# An antibody Fv against a Lachnospiraceae PD-(D/E)XK nuclease superfamily protein

An arginine on a strand of the target stood out in this site, meeting both antibody chains beside a helix bearing acidic residues. The target was a PD-(D/E)XK nuclease superfamily protein from Lachnospiraceae, possibly a single domain of it. All structures and binding outcomes here came from computation, and none was measured.

Target sequence: MPEDPDAGIVIEVKYAKEMKKLDAACETAMAQIKDKRYDEALRDEGRCDILAYGIAFCRKRCRVVGEKL

Starting Fv: VH: QVQLVQSGAEVKKPGSSVKVSCKASGGYFINIGFSWVRQAPGQGLEWMGWIRSFKGKTNYAQKFQGRVIITADESSNTAYMELNSLKSEDTAVYYCAKHRVIIDLDTGEPTTFQFSIWGQGTMVTVSS VL: DIVLTQTPLSLPVSLGDQASISCRSSQSLEDEDGTDNLHWYLQKPGQSPKLLIYKADFQYSGVPDRFSGSGSGTDFTLKISRVEAEDLGVYFCSQTDDEGNITFGAGTKLELK

In silico complex, binder last:
């Protein structure tokens, strides 16, 4: 992400016990960000460019999904 | 929340070209891909190709290689599909679809291509 | 090219029935991480397709719990535990191969008896 005073980033991290569940864990993380509205506090501070990342780990492997809210 | 809105129906003559647009609104996915899928009347779904916004990489179905051009304009959040040398068998509803791309950080490669959001479809009729 | 064969092509049901739709692939769809690159869509009459199940058995956000996917390798099944009127339409399976090419099954029309 570029340095932007109006930008905000929301990250949710999940752990998966198995490699085959990594993608679903990424989607679960993103769904939780939206369901819990983690971006509301940032918008209340005047940030208008909000990026959300759902991140999942299994042992040493990592996967990420991103969305602009 | 994310919506894909496509350009209106078109009637074309054989040998001509059509360019269909697909505008994303309401929000959008990072590292997104756009696919174009068509459906002839009474028929199933046929994938034509996709474009990734990152680096503009495209992949076309072999059937359409050389006839289809898929592009994207990130500033307007719009994807385009151009189909050249139209024939009557190209009469179909043309859908755009976005696939949210999950990236494996160890390989840098996408792991899944499922179409989570679809446009409303654009009817293209090719007749003499 | 990978071929997806759906059966049946037409599935007449009564509301409240359990429905089961099969998709068979000409090649294994298992990816390196043990997932299967098989997805299910519903196209209601006059509408665009909508994603139901991805990677064989993962339910997409907002999809009712009565939809479930199962199977692995070459044989996959979509089940609807109690069919509702809003479930009527054509169901498609799809896959993505290791070169990024995408194909669809021919579709299964779920319709009232």
């Amino acid at each position: 992400m570029p340095e932007d005073p109006d930008a905000g980033i929301v990250i949710e991290v999940k752990y998966a016990k198995e490699m085959k569940k990594l993608d679903a864990a990424c989607e679960t993380a993103m769904a939780q960000i939206k369901d819990k509205r983690y971006d509301e506090a940032l918008r209340d501070e005047g940030r208008c460019d909000i990026l959300a990342y759902g991140i999942a780990f299994c042992r040493k492997r990592c996967r990420v999904v991103g969305e602009k809210l | 929340q994310v919506q894909l809105v496509q350009s209106g129906a078109e009637v074309k003559k054989p040998g001509s070209s059509v360019k269909v647009s697909c505008k994303a609104s309401g929000g959008y996915f990072i590292n997104i891909g756009f696919s174009w899928v068509r459906q002839a009347p009474g028929q199933g779904l046929e994938w034509m190709g996709w474009i990734r916004s990152f680096k503009g990489k495209t992949n076309y179905a072999q059937k359409f290689q050389g006839r289809v051009i898929i592009t994207a304009d990130e500033s307007s959040n719009t994807a385009y599909m151009e189909l050249n040398s139209l024939k009557s068998e190209d009469t179909a509803v043309y859908y755009c679809a976005k696939h949210r791309v999950i990236i494996d950080l160890d390989t840098g490669e996408p792991t899944t291509f499922q179409f989570s959001i679809w446009g409303q479809g654009t009817m293209v009729t090719v007749s003499s | 090219d990978i071929v997806l064969t759906q059966t049946p092509l037409s599935l007449p049901v009564s509301l409240g029935d359990q429905a089961s739709i099969s998709c068979r692939s000409s090649q294994s769809l298992e990816d390196e991480d043990g997932t299967d690159n098989l997805h299910w869509y519903l196209q209601k009459p006059g509408q665009s397709p909508k994603l139901l199940i991805y990677k064989a058995d993962f339910q997409y956000s907002g999809v009712p719990d009565r939809f479930s996917g199962s199977g692995s390798g070459t044989d996959f099944t979509l089940k609807i535990s109690r069919v509702e009127a809003e479930d009527l339409g054509v169901y498609f399976c799809s896959q993505t191969d290791d070169e990024g090419n995408i194909t669809f099954g021919a579709g299964t029309k779920l319709e009232l008896k």

Numbering is sequential along each chain, and binder residues are marked heavy or light. The arginine was target R63. At the start, CDR-H3 ran alongside it, forming backbone hydrogen bonds with target C62 and V64. CDR-H1 lay over target G66 to K68, and the light chain met the helix around target K20 to A24. Each design was made from the incumbent, the best design so far, and compared with it.

## The helix and the end of the strand

The first design carried heavy T111→S, at a CDR-H3 threonine that hydrogen-bonded to target D23 and rested against R63. The mutation was predicted to be harmless, and the incumbent stayed. Serine kept both interactions, suggesting that threonine's methyl group added little.

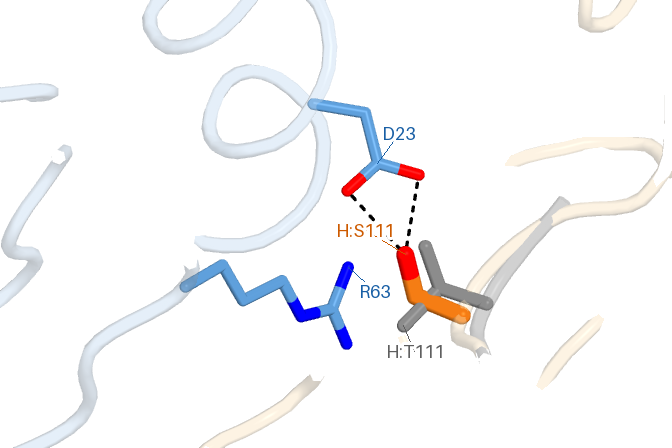
Heavy T111→S beside target D23 and R63, with the old side chain gray, the new one orange and target residues blue. Only one of the repeated predictions is pictured each time, with dashes for its possible hydrogen bonds; only those that persist from model to model count as bonds in the text.

Next came heavy I30→K with light T35→N. The CDR-H1 isoleucine had contacted target Y53, G66 and E67, with a backbone hydrogen bond to G66, while the CDR-L1 threonine lay against target K20. Predicted binding was stronger, and this design became the incumbent. Light N35 added a hydrogen bond to the K20 backbone, but heavy K30 made no lasting target contact. Heavy R100 gained packing against target E67, and heavy Y28 lost its backbone bond to target K68. The asparagine's new bond may have helped, though neither mutation was tested alone.

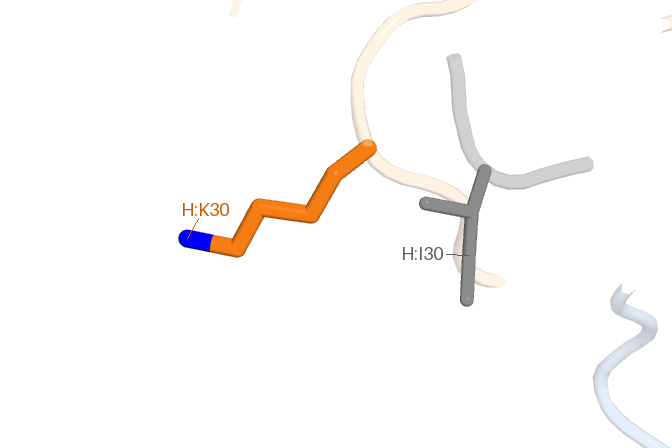
Heavy I30→K, with the old binder overlaid on the new pose and no target residue near enough to draw.

## The charged contacts of CDR-H3 and CDR-L1

Heavy R100→Y and heavy D104→L changed salt-bridging residues of CDR-H3: the arginine paired with target E27 and E67, the aspartate with target R61 and R63. Predicted binding became far weaker, and the pair was dropped. No reliable pose emerged. Removing charge pairing on both the acidic and basic patches was a plausible cause, but the two losses could not be separated.

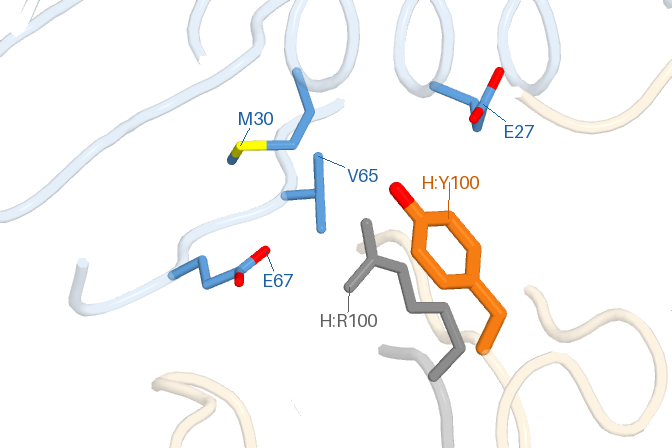
Heavy R100→Y with target E27, M30, V65 and E67.

Another design combined light D33→S and light N35→P. The aspartate touched target M19, formed a salt bridge with R63 and sat near the like-charged D23; both residues hydrogen-bonded to the target K20 backbone. The combination was predicted to be very harmful and was discarded. The complex could not be modelled with confidence. Serine lacks the charge, while proline cannot donate a hydrogen bond and may have distorted the loop.

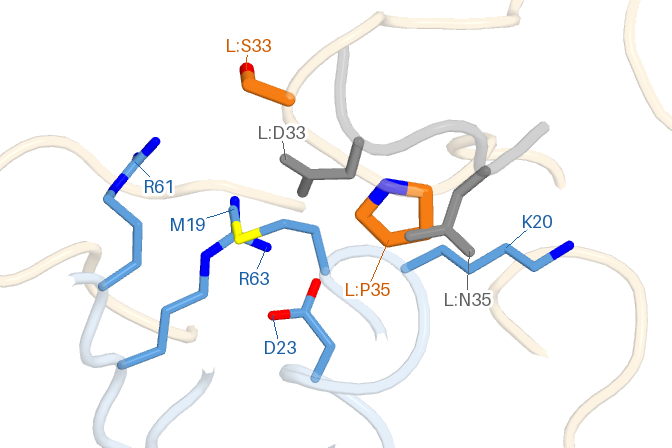
Light D33→S and N35→P with target M19, K20, D23, R61 and R63.

Heavy R100→Y was then paired with heavy I102→Y. Besides the arginine bridging target E27 and E67, this replaced an isoleucine nestled among target D23, C26, E27, R63 and V65. The incumbent remained, as predicted binding was much weaker. Again there was no dependable pose. An aromatic ring may have been too large for the isoleucine's niche between helix and strand, although the lost salt bridges could also have contributed.

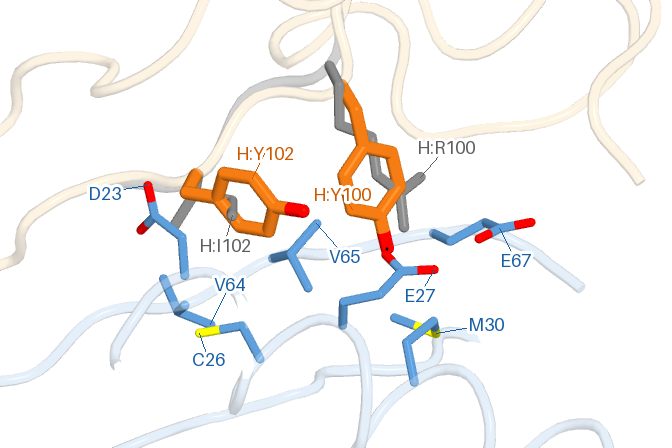
Heavy I102→Y and R100→Y with target D23, C26, E27, M30, V64, V65 and E67.

## CDR-H1 and the contacts along the strand

Heavy G27→R put a long side chain where a CDR-H1 glycine had only grazed target K68. Predicted binding was essentially unchanged, so the mutation was not kept. The arginine merely brushed target C48 and K68, apparently too peripheral to matter.

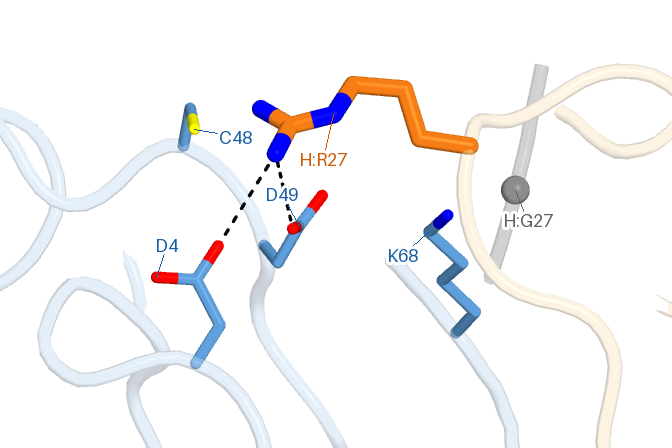
Heavy G27→R near target D4, C48, D49 and K68, with the old binder overlaid on the new pose.

Heavy Y28→F came with light D33→N. The tyrosine leaned on target K68, and the aspartate contacted target M19, K20 and R63. Together they were predicted to be harmful and were set aside. Heavy F28 scarcely reached K68, though heavy F29 gained contact with target Y53. Light N33 retained the M19 contact and the K20 backbone bond but lost the R63 salt bridge. That charge pair may have been worth more than relief from repulsion by target D23, although the tyrosine's loss offered another explanation.

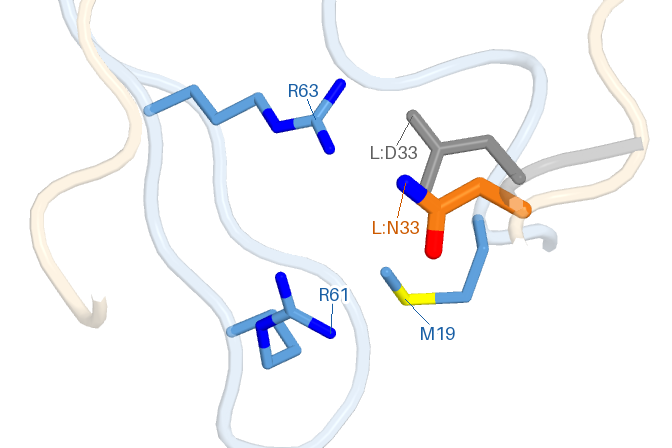
Light D33→N with target M19, R61 and R63.

Heavy I102→L swapped in an isomer of the isoleucine that touched target D23, C26, E27, R63 and V65. Predicted binding was far weaker, and the isoleucine stayed. Leucine still met D23, C26 and V65 but no longer packed against E27 or R63. Since the two side chains match in size and hydrophobicity, the niche probably depended on shape, with isoleucine's branch next to the backbone fitting better.

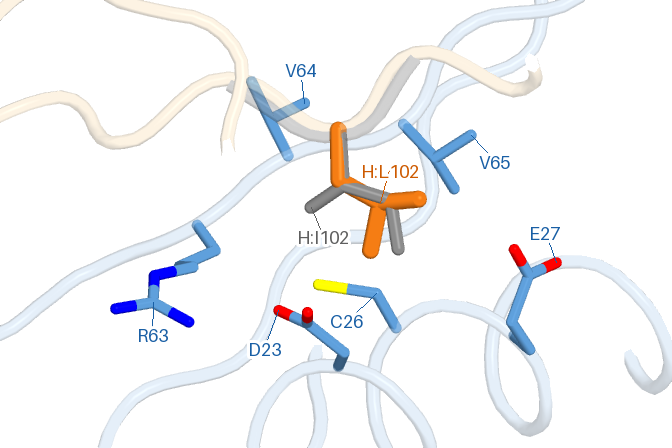
Heavy I102→L with target D23, C26, E27, R63, V64 and V65.

Heavy F29→L replaced a CDR-H1 ring lying across target G66, E67 and K68. This was predicted to be harmless, leaving the incumbent in place. Leucine held no persistent contact with the target, so the ring's packing seemed to have contributed little.

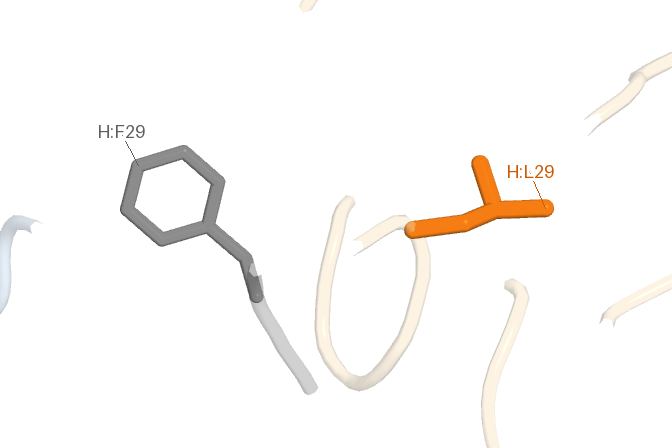
Heavy F29→L, with the old binder overlaid on the new pose and no target residue close enough to show.

Heavy V101→L enlarged a CDR-H3 residue that only skimmed target V64 and V65. The mutation was predicted to be helpful, and the design took over as incumbent. Leucine touched those same residues just as lightly, so its contacts did not explain the gain. It may have steadied the loop from within the antibody.

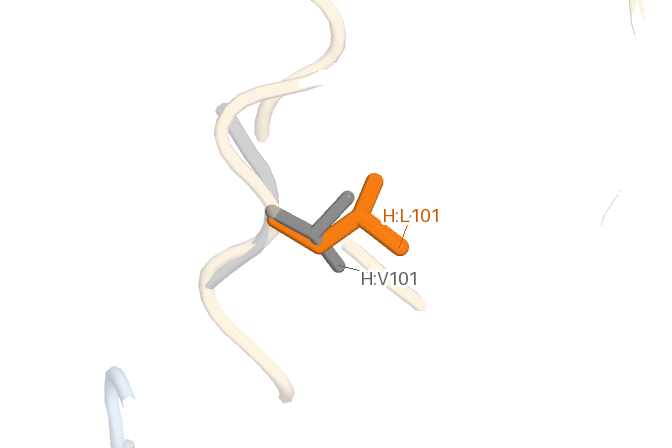
Heavy V101→L, with no target residue within drawing range.

Heavy Y28→S and heavy N31→L both altered CDR-H1. In the new incumbent, the tyrosine rested on target P2 and L51, while the asparagine had no stable target contact. Weaker binding was predicted, and neither mutation was retained. Heavy S28 only grazed target K68, and heavy L31 found no partner. Heavy R100 also lost its packing on target E67 and came near the like-charged K34. Losing the tyrosine's packing was a likely contributor, though it was not isolated.

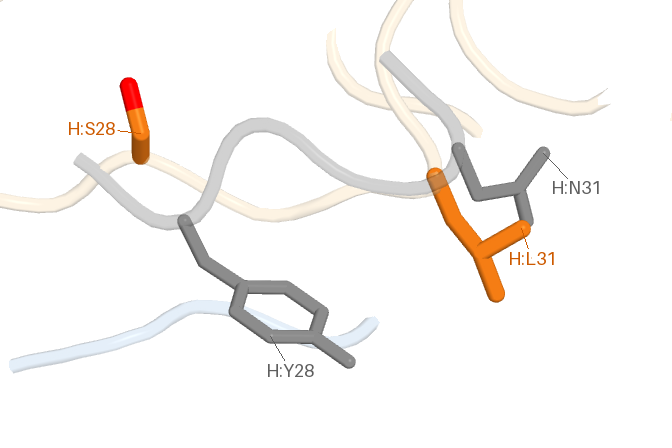
Heavy Y28→S and N31→L, with the old binder overlaid on the new pose and no target residue near enough to appear.

## The light-chain loops and the flanks of CDR-H3

Heavy R100→Y returned alongside light D57→E. The arginine bridged target E27 and E67 and lay against V65; the CDR-L2 aspartate had no regular target contact. Predicted binding stayed about level, and the incumbent was kept. Heavy Y100 packed against E27 and V65, and light E57 formed a salt bridge with target K20. Light Y54 gained contact with target A24 and a hydrogen bond to E27, which light Y60 now also touched, while heavy I102 lost its packing on E27 and V65. The new contacts may have offset the losses. Tyrosine was thus tolerable here, hinting that its earlier partner mutations accounted for much of the predicted harm.

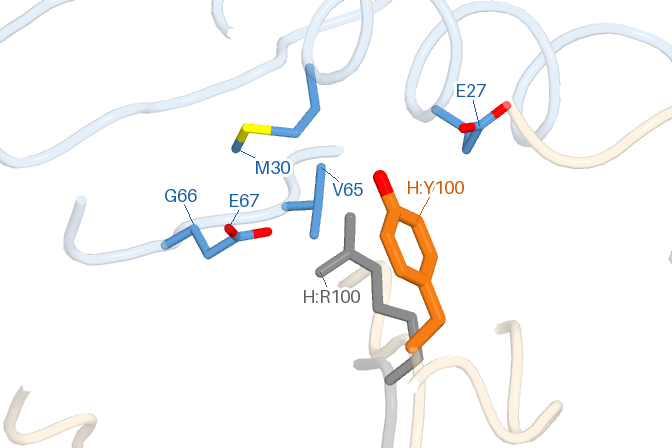
Heavy R100→Y with target E27, M30, V65, G66 and E67.

Light D33→Y and light G34→Q changed the aspartate bridging target R63 and an adjacent glycine that just reached target K20. Predicted binding was weaker, so both were left behind. Light Y33 kept the M19 and K20 contacts, packed against target R61 and R63, and hydrogen-bonded to R61; light Q34 still only brushed K20. Heavy D106 gained packing on R61, but the salt bridge from position 33 was gone and light K55 sat near the like-charged R63. Extra packing apparently did not replace the charge, though losing glycine's flexibility could also have mattered.

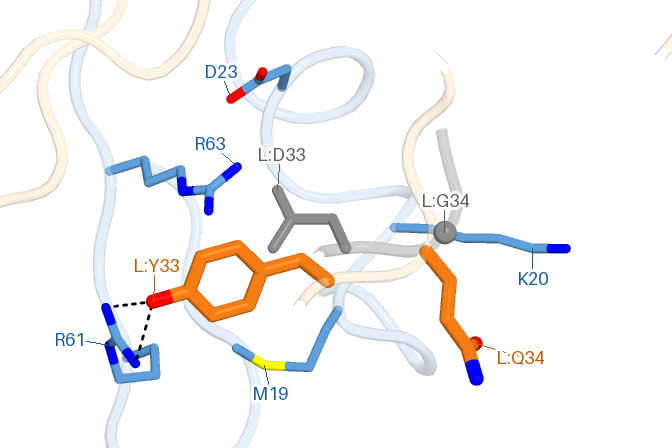
Light D33→Y and G34→Q with target M19, K20, D23, R61 and R63.

Heavy T111→Y revisited the threonine that hydrogen-bonded to target D23 and touched R63. It was predicted to be harmful and was not adopted. Tyrosine kept the R63 contact but lost the D23 bond. Together with the serine result, this suggested that the hydroxyl needed to sit close to the backbone.

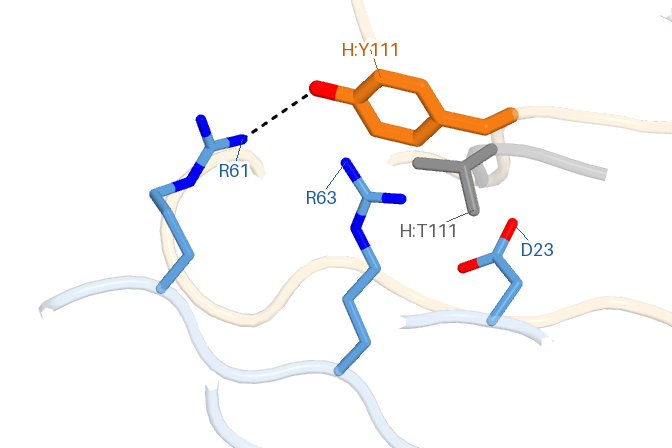
Heavy T111→Y with target D23, R61 and R63.

Heavy D106→M was combined with light Y60→S. The CDR-H3 aspartate formed a salt bridge with target R61, and the CDR-L2 tyrosine lightly touched target E27. There was no appreciable change in predicted binding, and the incumbent stood. Methionine lay against R61, while serine had no sustained contact. Packing may have substituted for the salt bridge, perhaps because heavy D104 also paired with R61.

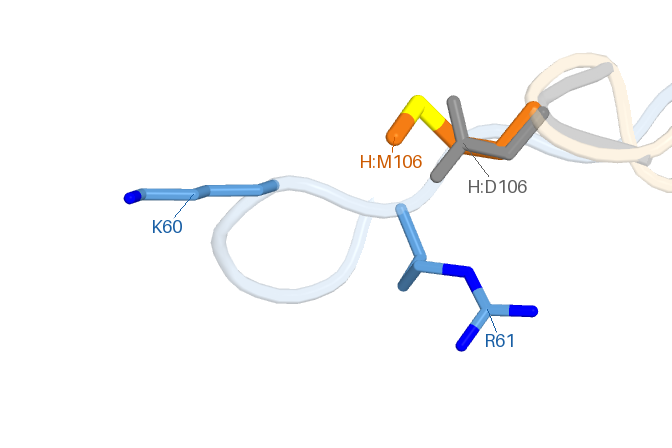
Heavy D106→M with target K60 and R61.

## The final complex

The best design carried heavy I30→K, heavy V101→L and light T35→N. Its predicted binding was far stronger than that of the starting Fv, and its interface was modelled with confidence.

Final Fv: VH: QVQLVQSGAEVKKPGSSVKVSCKASGGYFKNIGFSWVRQAPGQGLEWMGWIRSFKGKTNYAQKFQGRVIITADESSNTAYMELNSLKSEDTAVYYCAKHRLIIDLDTGEPTTFQFSIWGQGTMVTVSS VL: DIVLTQTPLSLPVSLGDQASISCRSSQSLEDEDGNDNLHWYLQKPGQSPKLLIYKADFQYSGVPDRFSGSGSGTDFTLKISRVEAEDLGVYFCSQTDDEGNITFGAGTKLELK

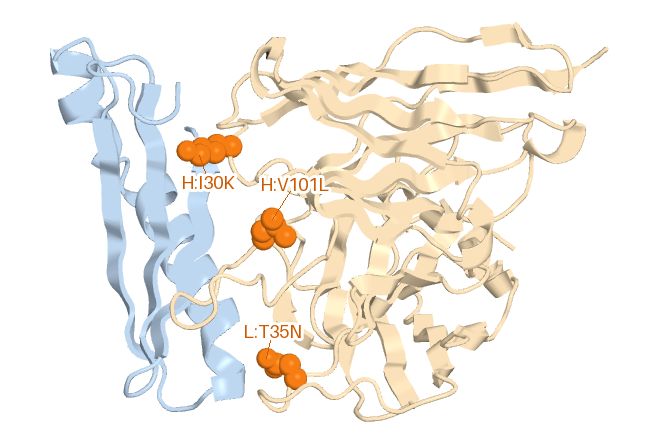
The whole final complex, with the target pale blue, the binder pale orange and side chains that differ from the start as orange spheres.

## What the target wants from a binder

The predictions favored a CDR-H3 that paired with the target strand through the backbones of heavy I103 and L105, with isoleucine at heavy 102 fitting between helix and strand. They also favored a small hydroxyl side chain at heavy 111 for target D23, and leucine over valine at heavy 101.

Aspartates at light 33 and heavy 104 complemented target R63, and tyrosine at heavy 28 and asparagine at light 35 appeared worth keeping, although all that evidence came from paired mutations. Heavy R100 suited target E27 and E67 but was replaceable in one setting. Heavy 27, 29 and 106 and light 60 tolerated the changes tried.

The predictions argued against reshaping heavy 102, even to leucine, and against a bulky ring at heavy 111. Less directly, they discouraged proline at light 35 and removing the negative charge from light 33 or heavy 104.